Student: What surface does the binder cover on this DUF4214 domain-containing protein from Campylobacter fetus?

Target: MITKSEVSELFIVLFGRPTEGEGNAYWVNESSANGWGMIETSKAILDLDITKSFLGETLNSNEAFVKHLFKNAVNLTEFTSDAQKAGLKYWVDLLDNGTVSKADLVGHFVNAAKDASNAGANQDLFNNKIALSDYVANTIAKLPLDGLTPDQQNALIQKTVDIINSVTSDSSSVESAKGKVDTLKE

Starting 69-residue minibinder: VRERMEEFLDSRDYDSLEQAFLDIYDEFSDEVTVRDFREFFRERLGDPREYRRIIRLMSLYRRLERPDR

In silico complex, binder last:
Amino acid sequence: MITKSEVSELFIVLFGRPTEGEGNAYWVNESSANGWGMIETSKAILDLDITKSFLGETLNSNEAFVKHLFKNAVNLTEFTSDAQKAGLKYWVDLLDNGTVSKADLVGHFVNAAKDASNAGANQDLFNNKIALSDYVANTIAKLPLDGLTPDQQNALIQKTVDIINSVTSDSSSVESAKGKVDTLKE
Amino acid sequence: VRERMEEFLDSRDYDSLEQAFLDIYDEFSDEVTVRDFREFFRERLGDPREYRRIIRLMSLYRRLERPDR
């Protein structure tokens, strides 16, 4: 089973999105009912056609997939330093060699992003996104979302995407973003 | 609106439950609430496993922007 924060980790790295309360609770409960950890839960998400449609061309190459995870988790889009290039190559090689599946890689990537040996601004940013996602989930859970149409829900979710994209490695950015989330009570 | 949803599904052949869900959810996405969709599928699907598969898709749809329709 995985926690609410771990569901947030998966959504952030896979989709660049916070979770909302009902969707977060669904995956917590599903993982518990099946005895899934992060890898099994990631696989279940990745096996869905809607996930494959969302990811689109990032599934066409291992490099594109890993770049997608870096962009979502830590806003890294250009790999200009030797350390950044080595980090990218490390994960891509694991997929290329067949050592891990994409679902396995997602779990390992999240664990590496949280590991104390990788402390720094990137980890701070990732943790801030997780904290914001947990706040969104708790705030949205108080709204009567199932009284909305799918189109109305998607518009709300897009606003949450815009807010999580404003988060930086500064802890104050999380408090500012929470203020923006509070305005979604419309 | 329920009658129109029934007619929509009955007038079409689907290879999979997931395809049927995506089509009807998208077709009525601006006029049927998520609650009403959930109840529609609960009543129409007799198999709890099939209903759970649909709920799984709904759990992600609200967080994923659909590609262009």
């Amino acid at each position: 089973m995985i926690t609410k924060s771990e569901v947030s980790e998966l959504f952030i790295v896979l989709f660049g999105r916070p979770t909302e309360g009902e969707g977060n609770a669904y995956w917590v409960n599903e993982s518990s009912a099946n005895g899934w950890g992060m890898i099994e839960t990631s696989k279940a998400i990745l096996d869905l056609d809607i996930t494959k449609s969302f990811l689109g061309e990032t599934l066409n190459s291992n490099e594109a997939f890993v770049k997608h995870l870096f962009k979502n988790a830590v806003n890294l889009t250009e790999f200009t330093s030797d350390a950044q290039k080595a980090g990218l190559k490390y994960w891509v090689d694991l997929l290329d060699n067949g050592t891990v599946s994409k679902a396995d890689l997602v779990g390992h990537f999240v664990n590496a992003a949280k590991d104390a040996s990788n402390a720094g601004a990137n980890q701070d940013l990732f943790n801030n996104k997780i904290a914001l996602s947990d706040y969104v989930a708790n705030t949205i859970a108080k709204l009567p979302l199932d009284g909305l149409t799918p189109d109305q829900q998607n518009a709300l979710i897009q606003k949450t995407v815009d807010i999580i994209n404003s988060v930086t490695s500064d802890s104050s950015s999380v408090e500012s973003a929470k203020g923006k989330v509070d305005t979604l009570k419309e | 609106v329920r009658e129109r949803m029934e007619e929509f599904l009955d007038s079409r052949d689907y290879d999979s439950l997931e395809q049927a869900f995506l089509d009807i959810y998208d077709e009525f996405s601006d006029e049927v609430t998520v609650r009403d969709f959930r109840e529609f599928f609960r009543e129409r699907l007799g198999d709890p496993r099939e209903y759970r598969r649909i709920i799984r898709l709904m759990s992600l749809y609200r967080r994923l922007e659909r590609p262009d329709r």

Tutor: It covers a hydrophobic patch (target F11, F15, Y26, W27, L48, I50) and the stretch from D146 to Q153, with acidic E20, E22 and E30 nearby. Every structure and outcome here is computed, not measured.

Student: What happens to binding with the binder changes L60V and E65Y?

Tutor: It likely goes up, and both are kept. In helix 4, V60 retains leucine's hydrophobic contacts and adds target F15, while loop residue Y65 now packs on target N154. Either could be responsible.

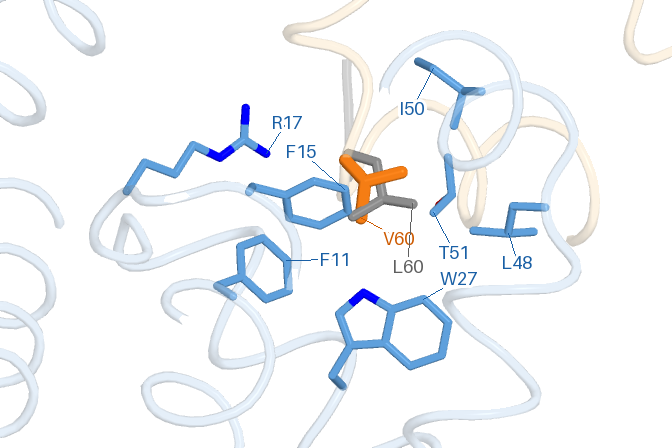
L60V near target F11, F15, W27 and I50, with the old side chain gray, the new orange and target residues blue. These views use one predicted model apiece and draw its polar contacts as dashes; some don't hold up in repeat predictions, and the text doesn't count them.

Student: Does R38K reduce affinity?

Tutor: No, predicted affinity rises, so K38 stays. This helix 3 lysine keeps both salt bridges, to target E22 and D146, and adds packing on D146. That closer fit may outweigh binder R35 losing its bridge to D146.

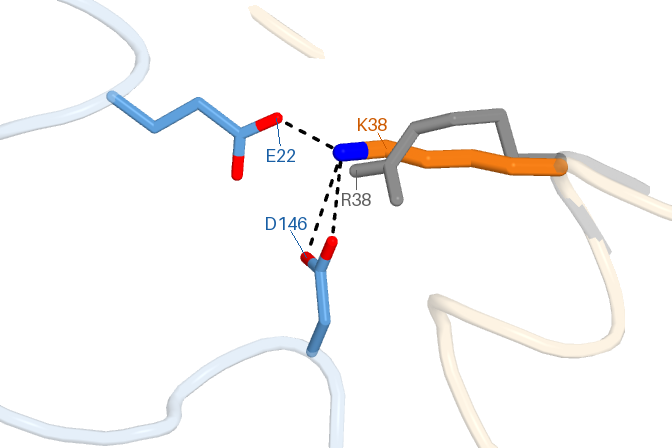
R38K with target E22 and D146.

Student: Before I order F37M with R56I, does the pair hurt binding?

Tutor: Yes, predicted binding suffers badly. M37 still meets target P150, but I56 loses arginine's salt bridge to target E30, hydrogen bond to Y26 and packing on W27 and L48. Position 56 seems the likelier cause.

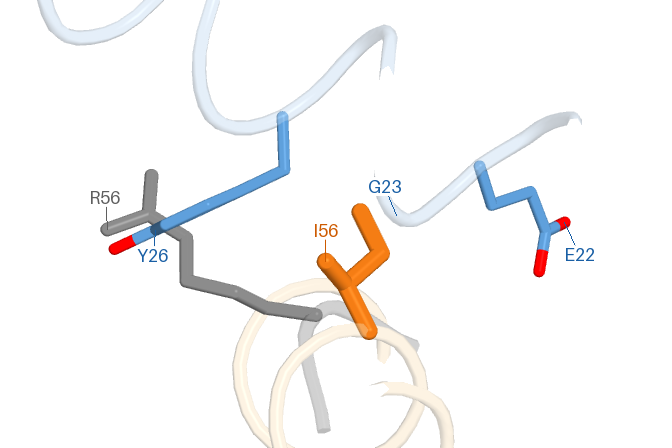
R56I near target E22, G23 and Y26, with the old binder laid onto the new pose.

Student: What would you anticipate from V32A?

Tutor: A steep predicted decline. This loop valine only grazes target T149 and P150, yet with alanine the binder shifts and its S29 loses backbone hydrogen bonds to T149 and D151. Valine may support the loop's shape.

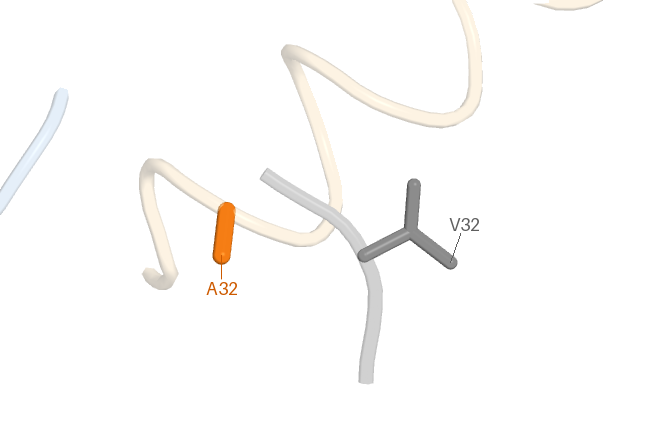
V32A, with the old binder laid onto the new pose and no target residue close enough to draw.

Student: Does E18R with L22I improve binding, or is it a liability?

Tutor: It's a major predicted liability. In helix 2, I22 loses leucine's packing on target I50, and R18 brushes Y26 and L48 instead of D49. The binder shifts, and I can't separate the two effects.

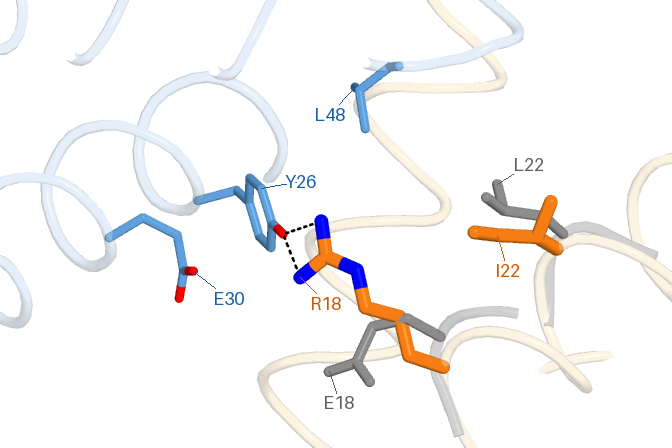
E18R and L22I near target Y26, E30 and L48, with the old binder laid onto the new pose.

Student: What happens with I55L and R63I?

Tutor: Binding likely goes up, and both join the best design so far. L55 packs on target Y26, as isoleucine does. R63 has no steady contact by now, whereas I63 packs on target F11 and R17 and hydrogen-bonds to R17 through backbone. A nonpolar group plausibly suits that spot, though neither change is isolated.

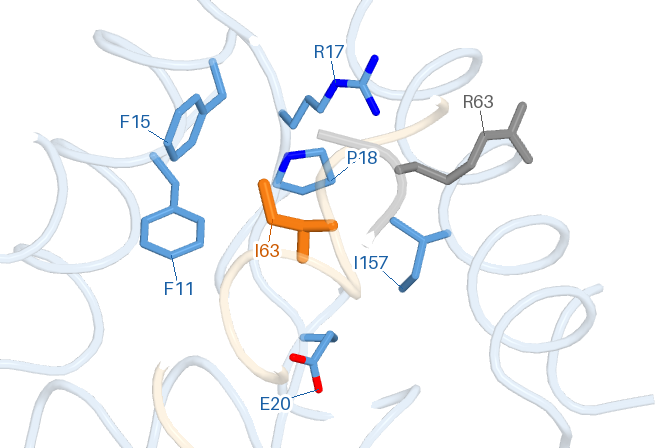
R63I near target F11, F15, R17 and E20.

Student: Does V32L reduce affinity?

Tutor: Yes, predicted affinity falls. Leucine, like valine, only skims target T149 and P150. Binder E18 loses packing on target L48, but the contacts offer no clear explanation.

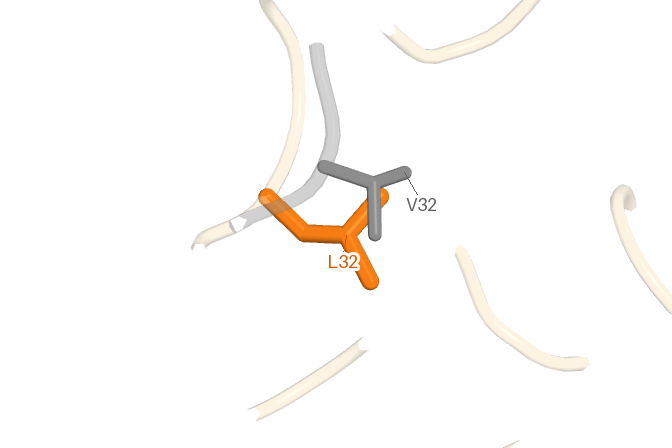
V32L, with no target residue close enough to draw.

Student: Before I order R66Q, does it hurt?

Tutor: Yes, modelled binding suffers. Both side chains in this tail position touch the target only lightly, around N154. Binder E18 and L55 lose contacts elsewhere, so the effect may be indirect.

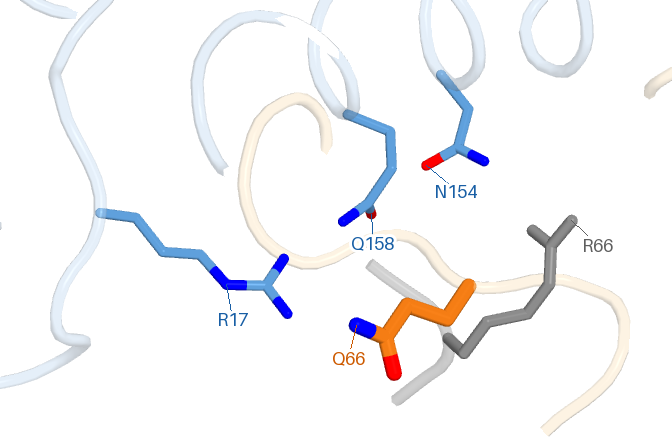
R66Q with target R17, N154 and Q158.

Student: What would you anticipate from Y61L with R66Q?

Tutor: A predicted decline. Q66 now packs on target F54, but the smaller L61 hardly reaches I50, which tyrosine packs against. Since R66Q alone is unfavorable, leucine's share is unclear.

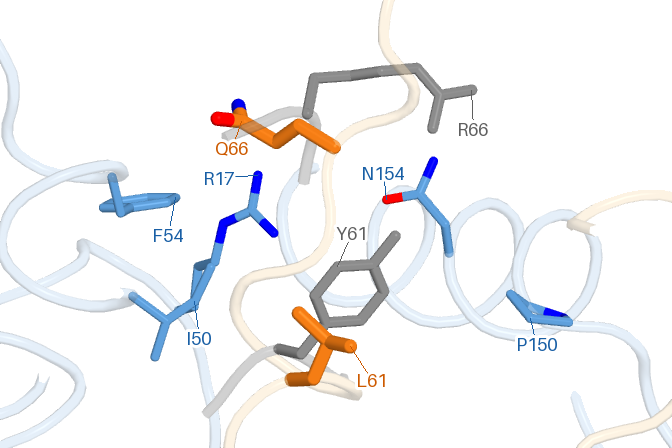
Y61L and R66Q near target I50, F54 and N154.

Student: Is F37L an improvement or a liability?

Tutor: A predicted liability. Leucine still packs on target P150, while binder E18 loses its hold on L48 and D49. Aromatic rings stack well against proline, which may favor phenylalanine.

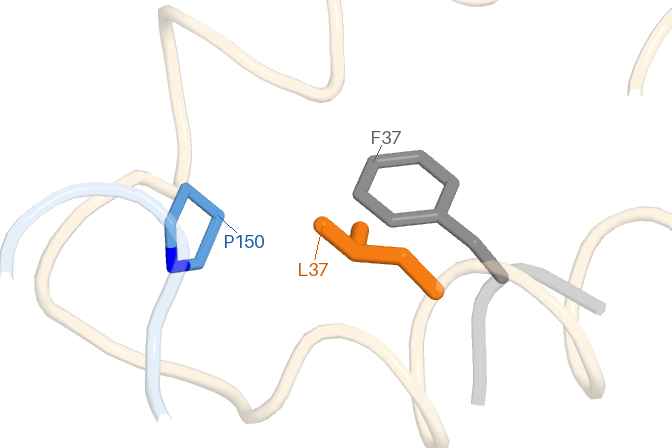
F37L with target P150.

Student: What happens with R35K and R66Q?

Tutor: Binding likely drops sharply. K35 keeps arginine's packing and backbone hydrogen bond with target D146, and Q66 packs on F54. The fall exceeds that of R66Q alone, suggesting lysine adds a cost these contacts don't explain.

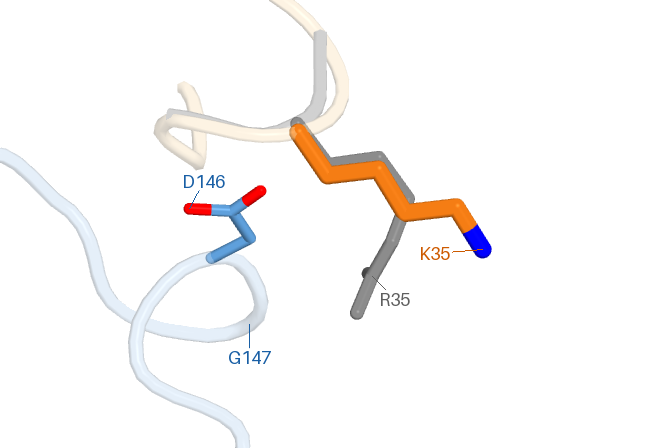
R35K with target D146 and G147.

Student: Does D30G with V32A reduce affinity?

Tutor: Yes, the prediction is weaker binding. G30 removes a negative charge beside target D151 and makes a backbone hydrogen bond to it, but loses packing there. A32 still grazes T149 and P150. Its earlier cost could be masking any benefit from glycine.

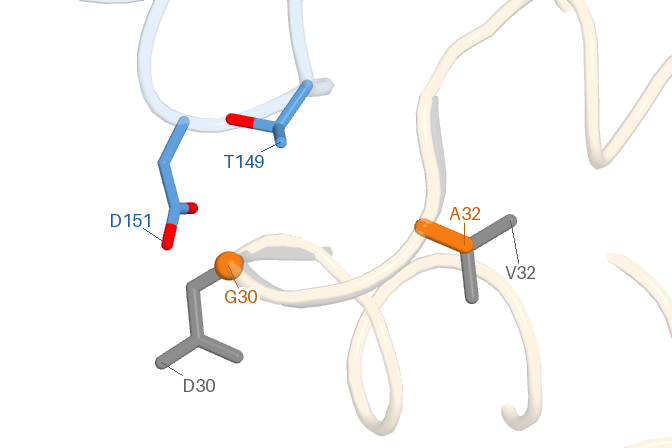
D30G and V32A with target T149 and D151.

Student: Before I order S29A with I63K, does that hurt?

Tutor: Yes, predicted binding suffers. A29 keeps the backbone bonds but lacks serine's hydroxyl for bonding to target D151. K63 gives up target F11 and R17, perhaps because R17 is also positive. Either loss could matter.

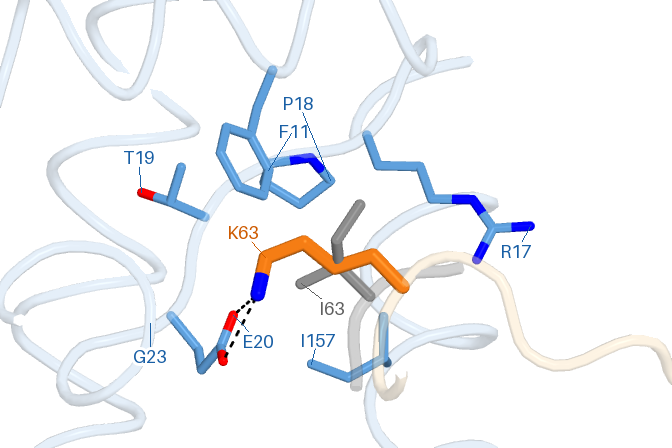
I63K near target F11, R17 and E20.

Student: What would you anticipate from Y25H?

Tutor: A large predicted decline. This helix 2 position still packs on target P150, though binder R62 loses packing on Q153. Histidine's smaller, more polar ring may cover proline less well.

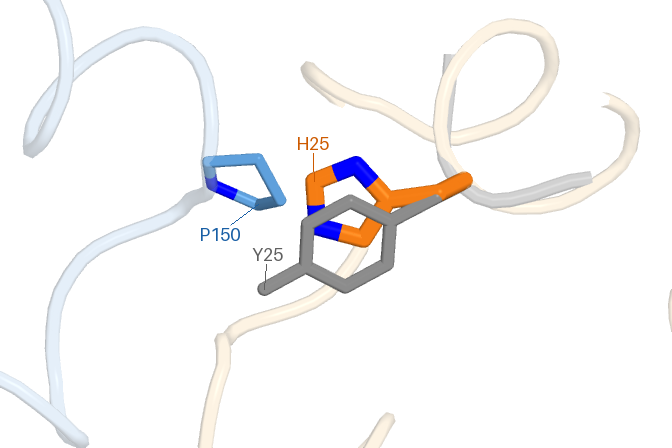
Y25H with target P150.

Student: Does Y25M improve binding, or is it a liability?

Tutor: It's a predicted liability, though milder than histidine. Methionine scarcely reaches target P150, and binder V60 loses F15. Together, these variants suggest a preference for a large, mostly nonpolar ring.

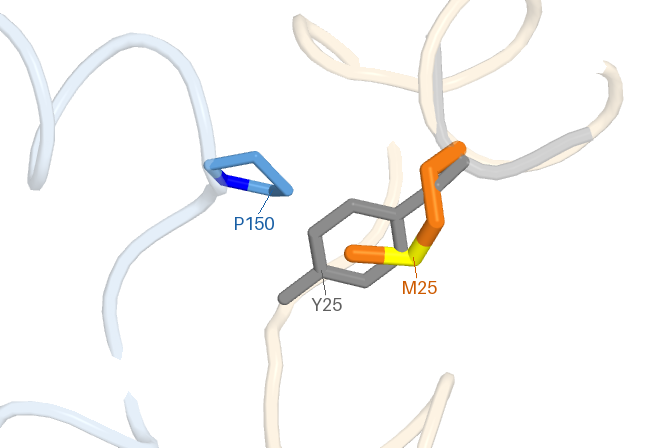
Y25M with target P150.

Student: What happens with V34N and R62F?

Tutor: Binding likely falls steeply. Polar N34 hydrogen-bonds to target L148's backbone but loses valine's packing on D146, P150 and Q153. Uncharged F62 forfeits salt bridges to target E20 and E22 and a hydrogen bond to Q153. Both plausibly contribute.

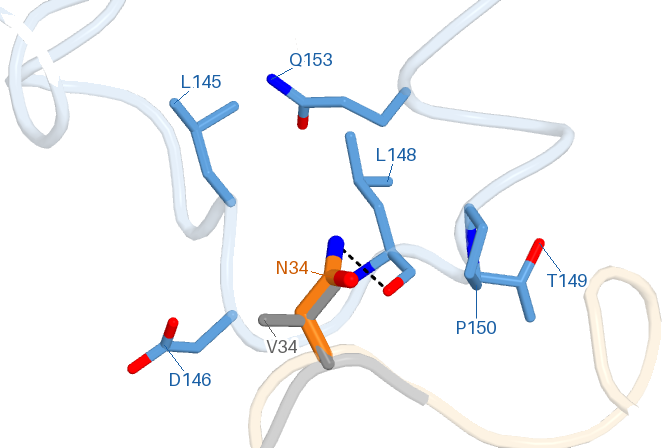
V34N near target D146, L148, P150 and Q153.

Student: Does F37L with R56K reduce affinity?

Tutor: Yes, predicted affinity drops greatly, more than with F37L alone. L37 still meets target P150. K56 stays positive, yet loses the E30 salt bridge, Y26 hydrogen bond and W27 packing, so charge alone seems insufficient.

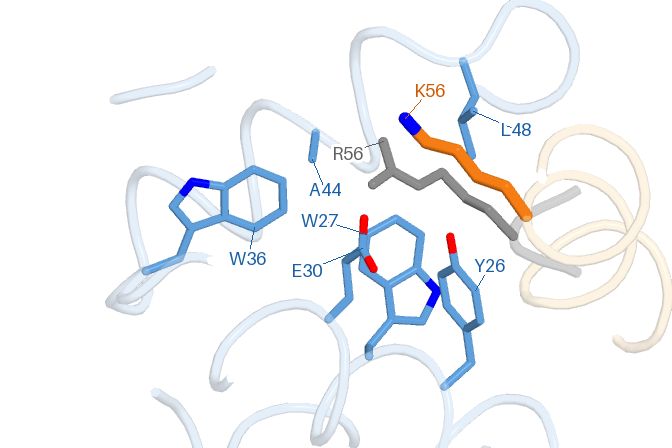
R56K near target Y26, W27, E30 and L48.

Student: Before I order R56E, does it hurt?

Tutor: Yes, predicted binding suffers. Glutamate loses the bonds to target E30 and Y26 but still packs on Y26, W27 and L48. Retaining W27 may explain the milder fall than in the isoleucine and lysine variants, though those also change position 37.

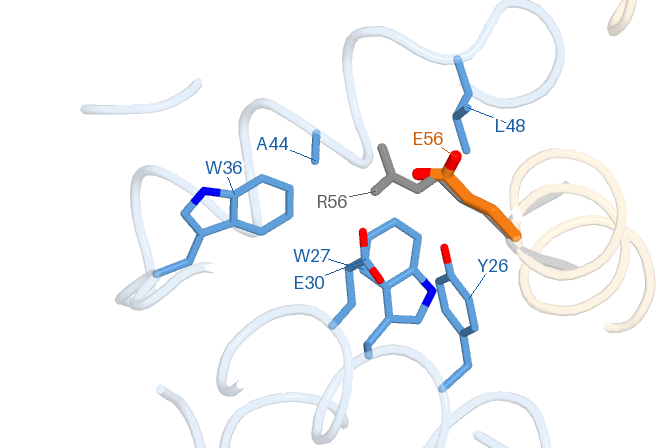
R56E near target Y26, W27, E30 and L48.

Student: Which design is best overall?

Tutor: The one carrying L60V, E65Y, R38K, I55L and R63I. It is predicted to bind far better than the start, with a confidently modelled interface.

Its sequence: VRERMEEFLDSRDYDSLEQAFLDIYDEFSDEVTVRDFKEFFRERLGDPREYRRILRLMSVYRILYRPDR

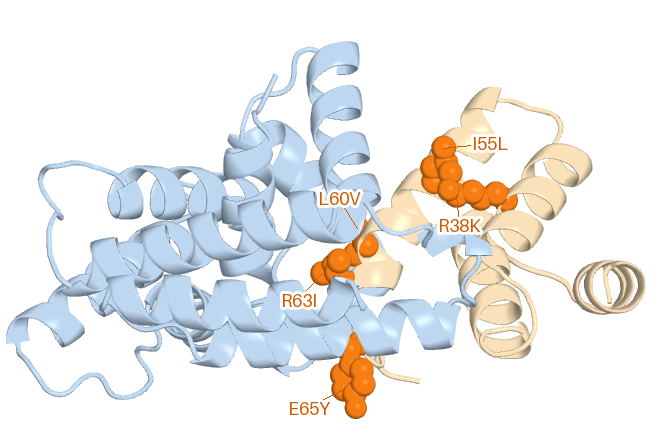
The final complex, with the target pale blue, the binder pale orange and side chains that differ from the start as orange spheres.

Student: So what does this target want from a binder?

Tutor: The predictions favor nonpolar side chains at binder positions 55, 60, 63 and 64 over the hydrophobic patch, with L22 and Y61 against target I50. Around target P150, they favor aromatic Y25 and F37, nonpolar V34, and S29 hydrogen-bonding to T149 and D151.

For the acidic sites, they favor binder K38 between target E22 and D146, R62 at E20 and E22, and R56, which bridges to E30 while packing on Y26 and W27.

They argue against losing the large rings at 25 and 37, replacing R56 even with lysine, and probably putting a positive charge at 63. Binder V32 and R66 also appear best left alone, however little they touch the target.